User: The target is the anti-sigma factor antagonist from Allonocardiopsis opalescens: MYVGVNHGQADAGAVVHLTGEIDISNALEVSTRLVLAANHAAENTIIVDLSGLRFIDSSGVDALDTAARLIRASGGRLTLSRPRPSVRKVLWITGMDKVAPVLPDLPAPREPLEPSTSHGRG

The starting design is a 93-residue minibinder: SSKKPLKVDEEEFKGIDPEKKKLVKEFLKKFPNSSAMEILLELVKEVKTKRAKKVFKKNIKKLIKVPGNSKEFIKVFLKAVAEVLAVIKEENQ

This is the structural model for those sequences.
């Protein structure tokens, strides 16, 4: 089972860890998870950690694109982080890096916004 | 927020017909300690057909327009689950 929502209190946004592979069989679940995480996060903003993601195809990129656009329409922001070299190349080739920022590292933690258990370290 | 188990009183089912309300209550009983977000993530696993996916996406778009920590979120959430389960039931006959 992949994923949890970490309350990464460093940046006023939640960190969502994606692991394994994204393709047509789970793309809808992935996009749903991302938009719901943003909806419940401060400023409708999330950081998606891709370090555990081994594979993504066009359906997976479409899920990320859809989530990023819906989050932006709600006044928030989606940032991608720590893609492995193969995934990073797919994001570049598809132009996904022009839809959402792609960072090499997770943003550093900042002071807490709410009292909760957090695992927001990269 | 998303970690808190869903608590629903009868008033929040207003506007949902009795047959759909029964479907929702039976589905929610499977996840007594789950948040609304966790329940939606379980629901999406049951969404297999093009029609069910379309209904699910339509409802998610409505749901995210409501703040996630509001009481209105719960009402829109229940309507979303009801509509999706109704389509799934229709398709599984």
């Amino acid at each position: 089972m992949y994923v949890g929502v970490n309350h990464g209190q460093a940046d006023a946004g939640a960190v969502v860890h994606l692991t394994g592979e994204i393709d047509i069989s789970n793309a809808l679940e992935v996009s749903t998870r991302l938009v719901l995480a943003a909806n419940h996060a401060a400023e409708n903003t999330i950081i998606v950690d891709l370090s555990g993601l081994r594979f993504i195809d066009s359906s997976g990129v479409d899920a990320l694109d859809t989530a990023a656009r819906l989050i932006r329409a709600s006044g928030g922001r989606l940032t991608l982080s720590r893609p492995r070299p193969s995934v990073r190349k797919v994001l570049w080739i598809t132009g996904m890096d022009k839809v959402a920022p792609v960072l090499p590292d997770l943003p550093a933690p900042r002071e807490p916004l709410e009292p909760s258990t957090s695992h927001g370290r990269g | 927020s998303s970690k808190k188990p869903l608590k629903v009183d009868e008033e929040e089912f207003k506007g949902i017909d009795p047959e759909k309300k029964k479907l929702v209550k039976e589905f929610l009983k499977k996840f007594p300690n789950s948040s609304a977000m966790e329940i939606l993530l379980e629901l999406v696993k049951e969404v297999k057909t093009k029609r069910a996916k379309k209904v699910f996406k339509k409802n998610i778009k409505k749901l995210i327009k409501v703040p996630g920590n509001s009481k209105e979120f719960i009402k829109v959430f229940l309507k979303a689950v009801a509509e999706v389960l109704a389509v799934i039931k229709e398709e599984n006959q």

How does it sit?

Reply: Binder helices 2 and 3 lie against a helical face of the target. Binder V44, K53, F56 and K57 surround target L28, with F56 also reaching target T32. Binder M37 and L40 cover target L36, while binder K61 and I64 meet target L70. The backbone of binder I64, V66 and G68 hydrogen-bonds to target N39, and binder S2 and F73 rest against target H40. All structures and binding effects here are computed predictions, not experimental findings.

User: How's binding affected by S2->N/K20->Q/F56->L in the binder?

Reply: Very negatively, by prediction. The variant has no reliable placement, so its contacts are unknown. Losing the F56 ring from target L28 and T32 may matter, but this trial cannot separate the substitutions.

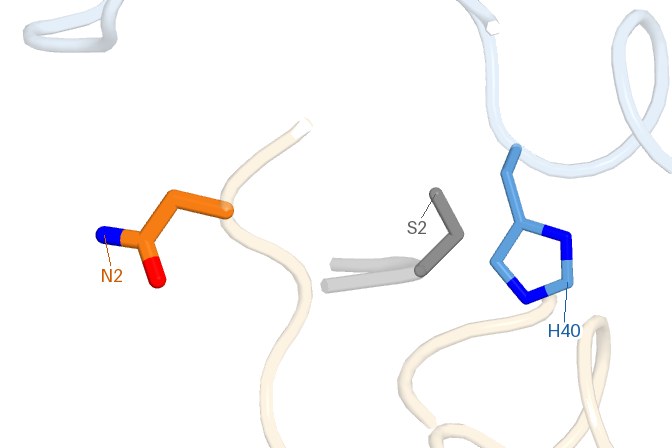
S2->N near target H40, overlaid on the earlier pose, with the old side chain gray, the new orange and the target blue. Here and below, any dashes link polar atoms that lie close in one sampled model; the text counts only contacts that most of the models share.

User: Is S2->N/G68->P harmful or helpful to the complex?

Reply: Harmful, as modelled. The original residues meet target H40 and N39, but the variant's position is too uncertain to show what replaces those contacts.

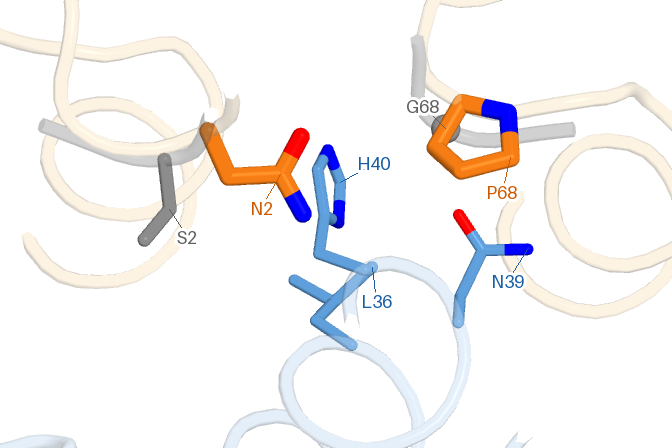
G68->P and S2->N overlaid on the earlier pose, near target L36, N39 and H40.

User: What does V8->P/I60->L do to the strength of the complex?

Reply: It is predicted to strengthen it, making this the incumbent, the best design so far and the base for further substitutions. Binder I60 only grazes target T32 and V35, whereas L60 sits against target T32 and L70. Binder K57 gains a salt bridge to target D62. Leucine's different branching may fit this largely nonpolar patch better, though P8, away from the interface, could contribute.

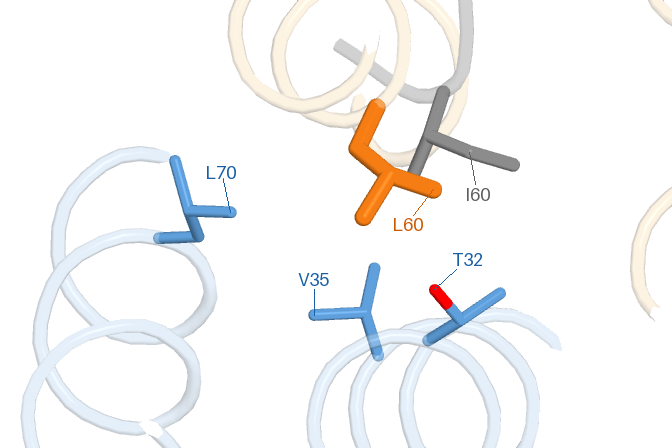
I60->L with target T32, V35 and L70.

User: How's binding affected by D9->K/G68->P?

Reply: Negatively, in the prediction. Proline, lacking a backbone NH, trades glycine's hydrogen bond to target N39 for contact with target N39 and H40. Binder K57 loses its salt bridge, while position 9 stays off the interface.

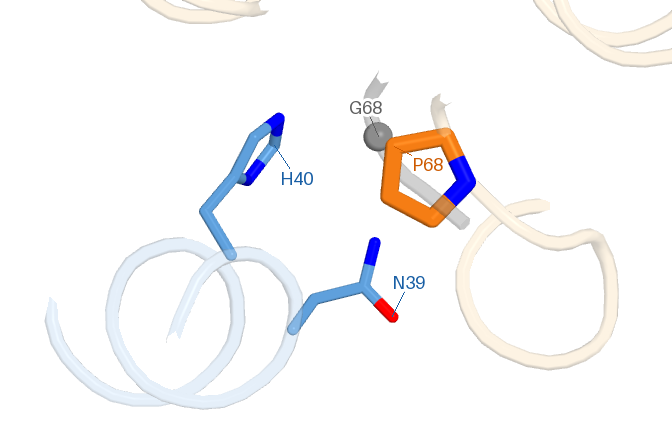
G68->P with target N39 and H40.

User: Is V47->L/K57->R harmful or helpful?

Reply: Predicted to be very harmful. In the incumbent both residues touch target L28, and K57 pairs with target D62. Larger side chains may crowd this patch, but no dependable pose emerges to confirm that.

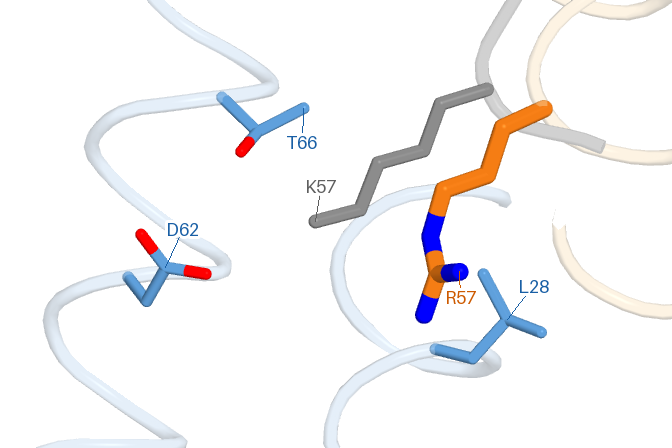
K57->R with target L28, D62 and T66.

User: What does F56->L/N69->D/F73->Y do to the complex?

Reply: It greatly weakens the modelled complex. Of these binder residues, only F56 has substantial contacts beforehand, with target L28 and T32. That makes its loss a suspect, although the variant cannot be placed reliably.

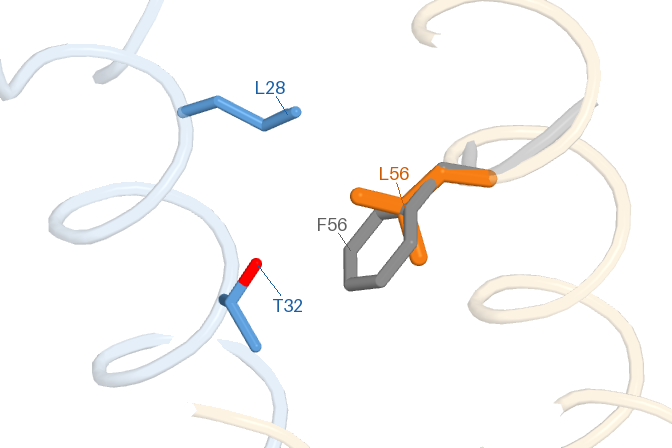
F56->L overlaid on the earlier pose, near target L28 and T32.

User: How's binding affected by V44->N/K57->Q/K65->N?

Reply: Predicted binding falls sharply. The new contacts are unresolved, but asparagine would put a polar group where V44 meets target L28, and glutamine lacks the charge that K57 offers target D62.

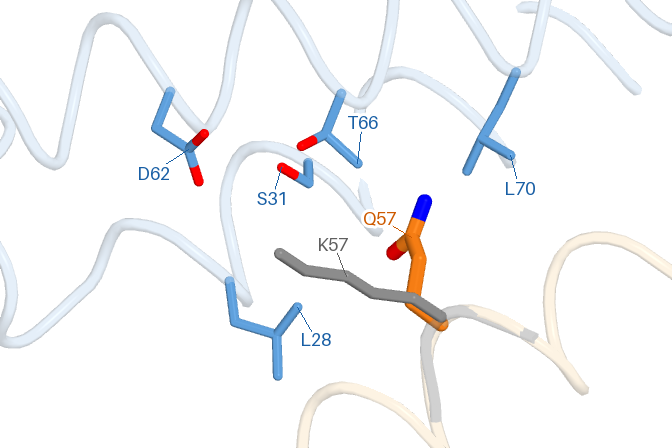
K57->Q overlaid on the earlier pose, near target L28, D62 and T66.

User: Does V44->A/G68->P harm or help?

Reply: It is expected to do considerable harm. Alanine only skims target L28 and E29, suggesting it is too short to replace valine. P68 touches target H40 without glycine's bond to target N39, and binder K53 comes off target L28.

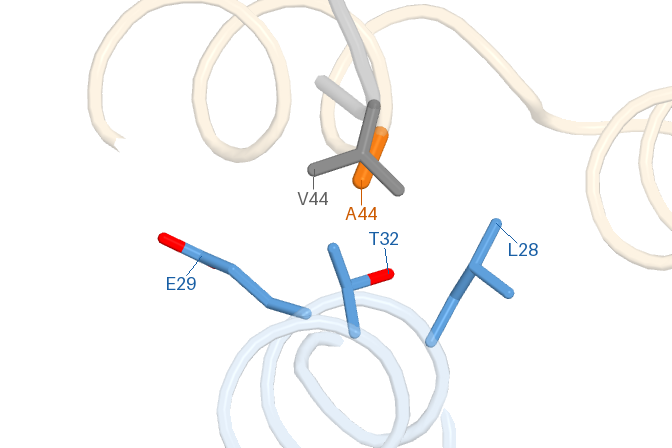
V44->A with target L28, E29 and T32.

User: What does D17->E/K61->A/G68->P do to the complex's strength?

Reply: It strengthens it in the prediction, giving a new incumbent. P68 again exchanges a hydrogen bond for contact with target N39 and H40, A61 largely withdraws from target L70, and position 17 stays off the interface. These contacts don't explain the gain, and since G68->P also appears in losing trials, its companions seem to matter.

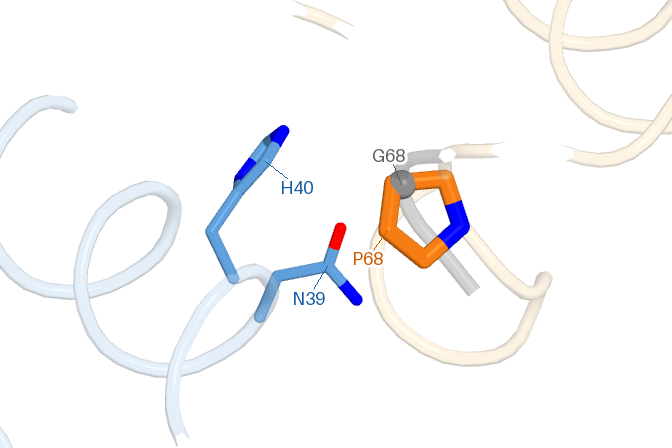
G68->P with target N39 and H40.

User: How's binding affected by F56->L/K57->R?

Reply: Very negatively, as computed. No trustworthy pose remains. Both original residues lie against target L28, so disturbing that patch is a plausible cause.

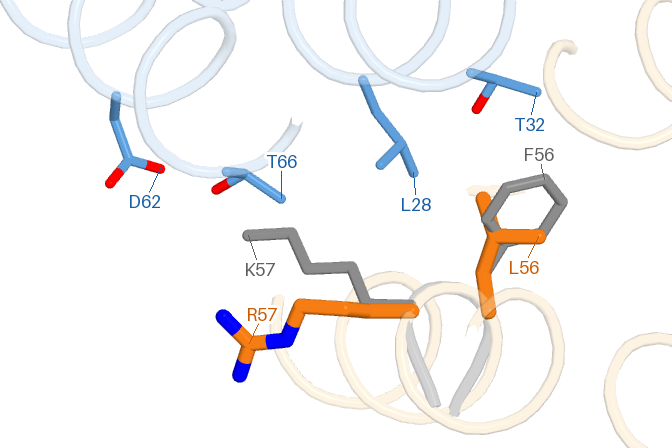
K57->R and F56->L overlaid on the earlier pose, near target L28, T32, D62 and T66.

User: Is K20->Q/F56->L harmful or helpful?

Reply: Very harmful, by prediction. Leucine keeps target L28 but loses target T32, and binder I64 loses its hydrogen bond to target N39. Position 20 has no lasting contact either way, which suggests, without proving, that the ring's reach matters.

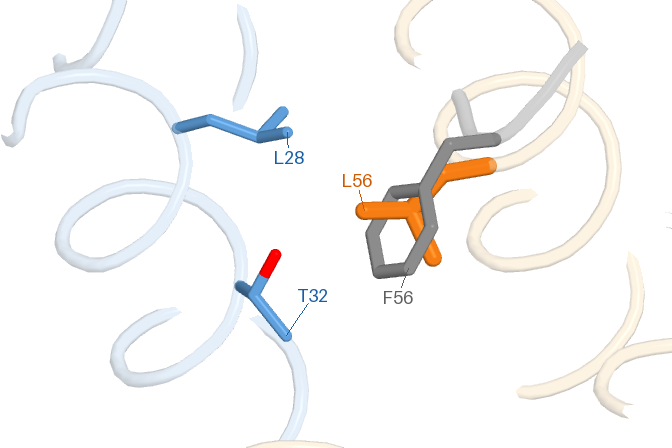
F56->L with target L28 and T32.

User: What does S2->N/F73->Y do to the complex?

Reply: It is predicted to weaken it greatly. N2 keeps serine's hydrogen bond to target H40, and Y73 remains peripheral, so local contacts explain little. Elsewhere, binder L40 loses target T32 and binder I64 loses target N39.

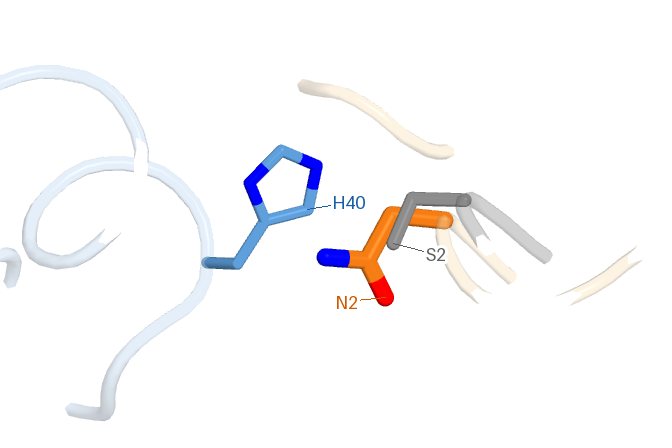
S2->N with target H40.

User: How's binding affected by S2->Q/F73->S?

Reply: Negatively, as modelled. Q2 touches target H40 without serine's hydrogen bond, and S73 gives up a faint contact with target N39. Binder I64 also loses its bond to that asparagine, so this end may be less well anchored.

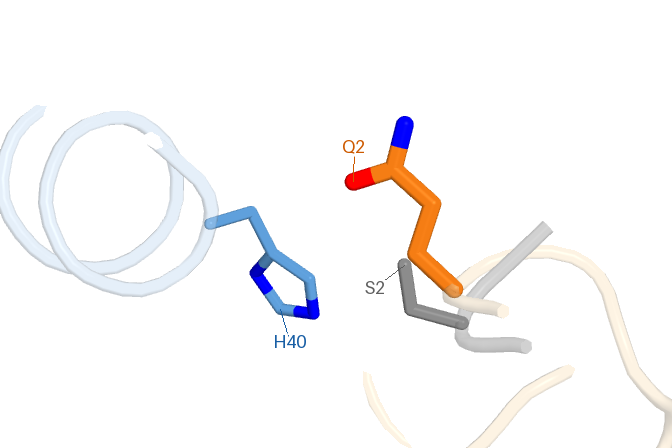
S2->Q with target H40.

User: Is S2->Y/K57->S harmful or helpful?

Reply: The prediction is severe harm. The variant's placement is uncertain, but tyrosine may be too bulky beside target H40, and S57 cannot form a salt bridge with target D62.

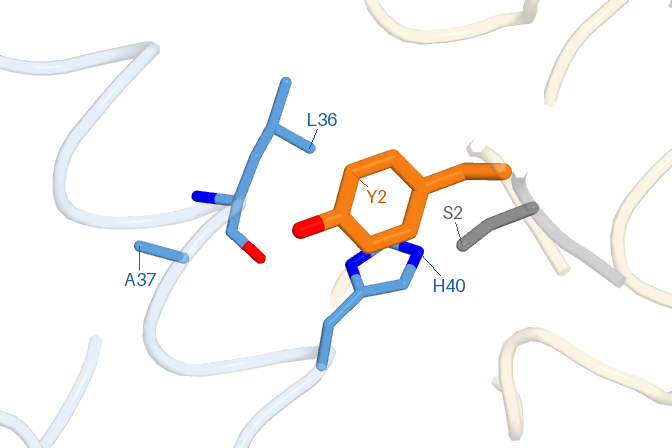
S2->Y overlaid on the earlier pose, near target L36, A37 and H40.

User: What does L60->M/F73->S do to the complex's strength?

Reply: Computed strength drops steeply. Incumbent L60 fits against target T32, V35 and L70. Flexible methionine may fill that space less well, and removing the F73 ring could unsettle the binder, but there is no credible pose to check.

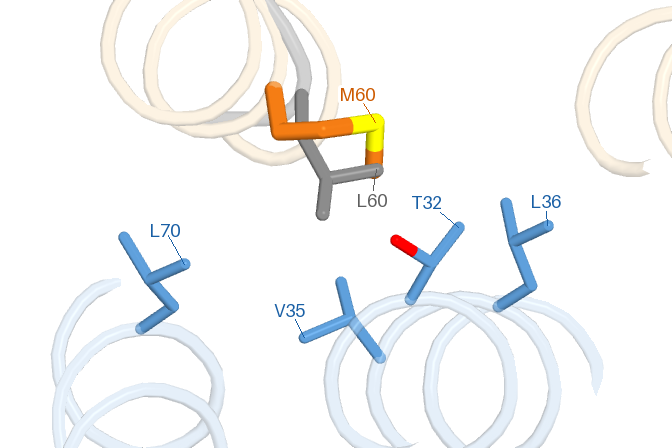
L60->M with target T32, V35, L36 and L70.

User: How's binding affected by S2->N/F31->H/S35->T?

Reply: It is predicted to suffer. N2 only brushes target H40, and losing serine's hydrogen bond there may contribute. Binder positions 31 and 35 have no stable target contact before or after.

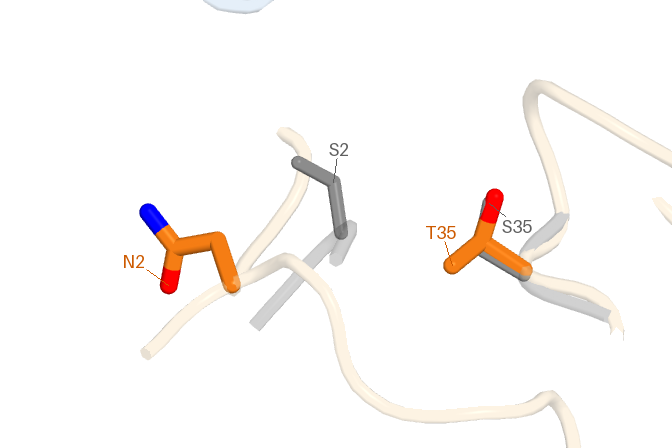
S2->N and S35->T, with the old binder overlaid on the new pose and no target residue close enough to draw.

User: Is M37->A/F73->Y harmful or helpful?

Reply: Very helpful, by prediction, and it becomes the incumbent. Alanine gives up most of methionine's contact with target L36, which binder L41 now reaches. Y73 lightly touches target L36 and H40 as well as N39. The smaller residue may let binder helix 2 settle closer, but neither substitution is tested alone.

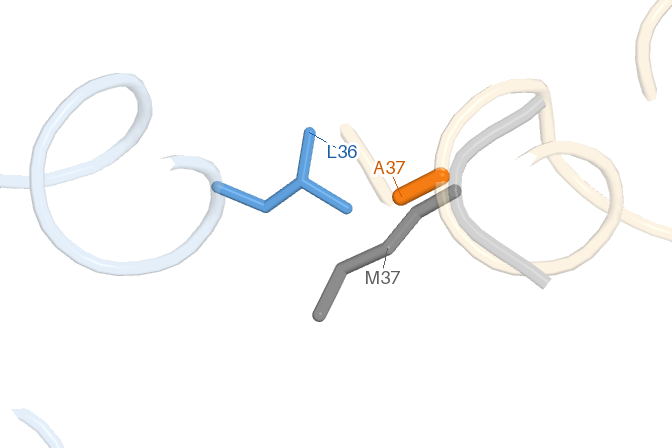
M37->A with target L36.

User: What does K53->F/A61->I do to the complex?

Reply: It greatly weakens the predicted complex. The binder adopts a different pose, with position 53 leaving target L28 and position 61 leaving target L70. The original arrangement may not accommodate these bulky hydrophobic groups.

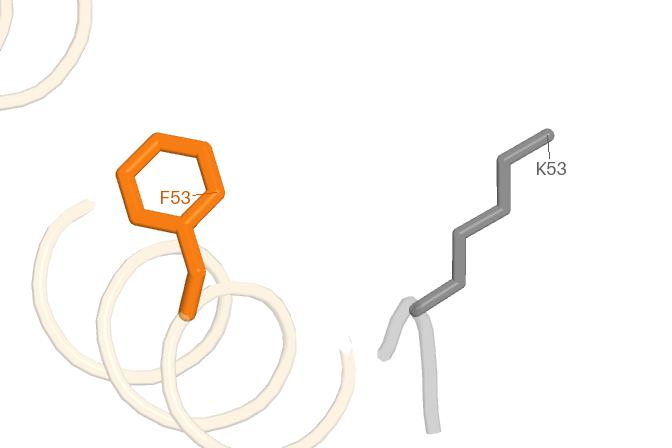
K53->F, with the old binder overlaid on the new pose and no target residue close enough to draw.

User: How's binding affected by K57->R/L63->N?

Reply: Negatively, as computed. Arginine keeps target L28 but loses target T66 and the salt bridge to target D62, suggesting that charge alone is insufficient. N63 also loses leucine's slight contact with target N39.

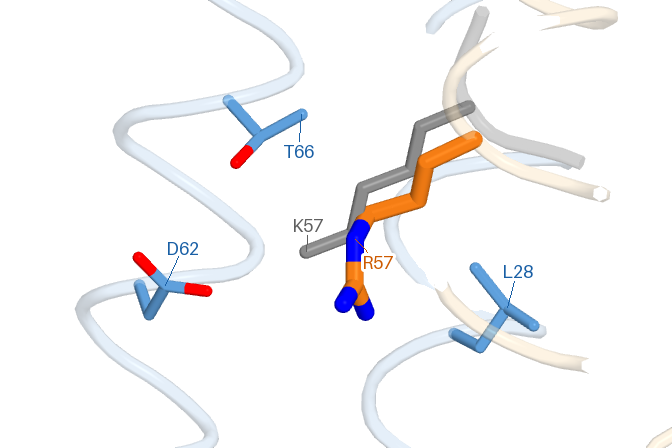
K57->R with target L28, D62 and T66.

User: Which design comes out best?

Reply: The one carrying V8->P/D17->E/M37->A/I60->L/K61->A/G68->P/F73->Y, which has a confidently modelled interface and is predicted to bind far better than the start: SSKKPLKPDEEEFKGIEPEKKKLVKEFLKKFPNSSAAEILLELVKEVKTKRAKKVFKKNLAKLIKVPPNSKEYIKVFLKAVAEVLAVIKEENQ

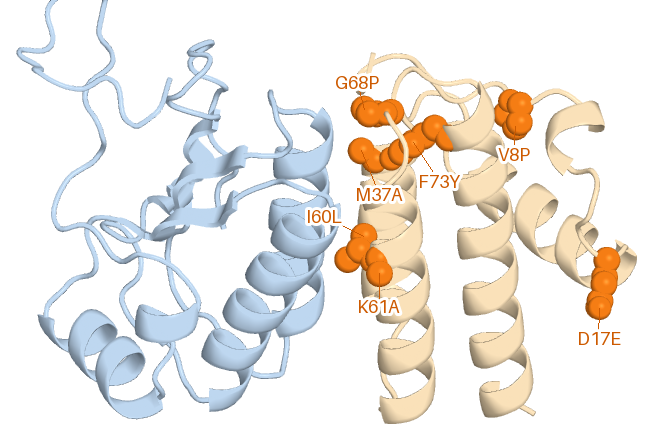
The final complex, target pale blue and binder pale orange, with side chains that differ from the start as orange spheres.

User: What does this target want from a binder?

Reply: The predictions favor a closely fitted hydrophobic face: binder V44 and aromatic F56 against target L28, binder L60 against target T32, V35 and L70, and binder L40 and L41 over target L36. Around it, they favor lysine at binder 57 for target D62, a small serine at binder 2 beside target H40, and backbone hydrogen bonds from binder I64 and V66 to target N39, with binder P68 alongside. Alanine appears sufficient at binder 37 and 61.

Because substitutions always come in groups, each preference is an inference. On the binder, the predictions argue against shrinking F56, making V44 smaller or polar, replacing S2, swapping K57 even for arginine, or adding hydrophobic bulk at 53 and 61 together.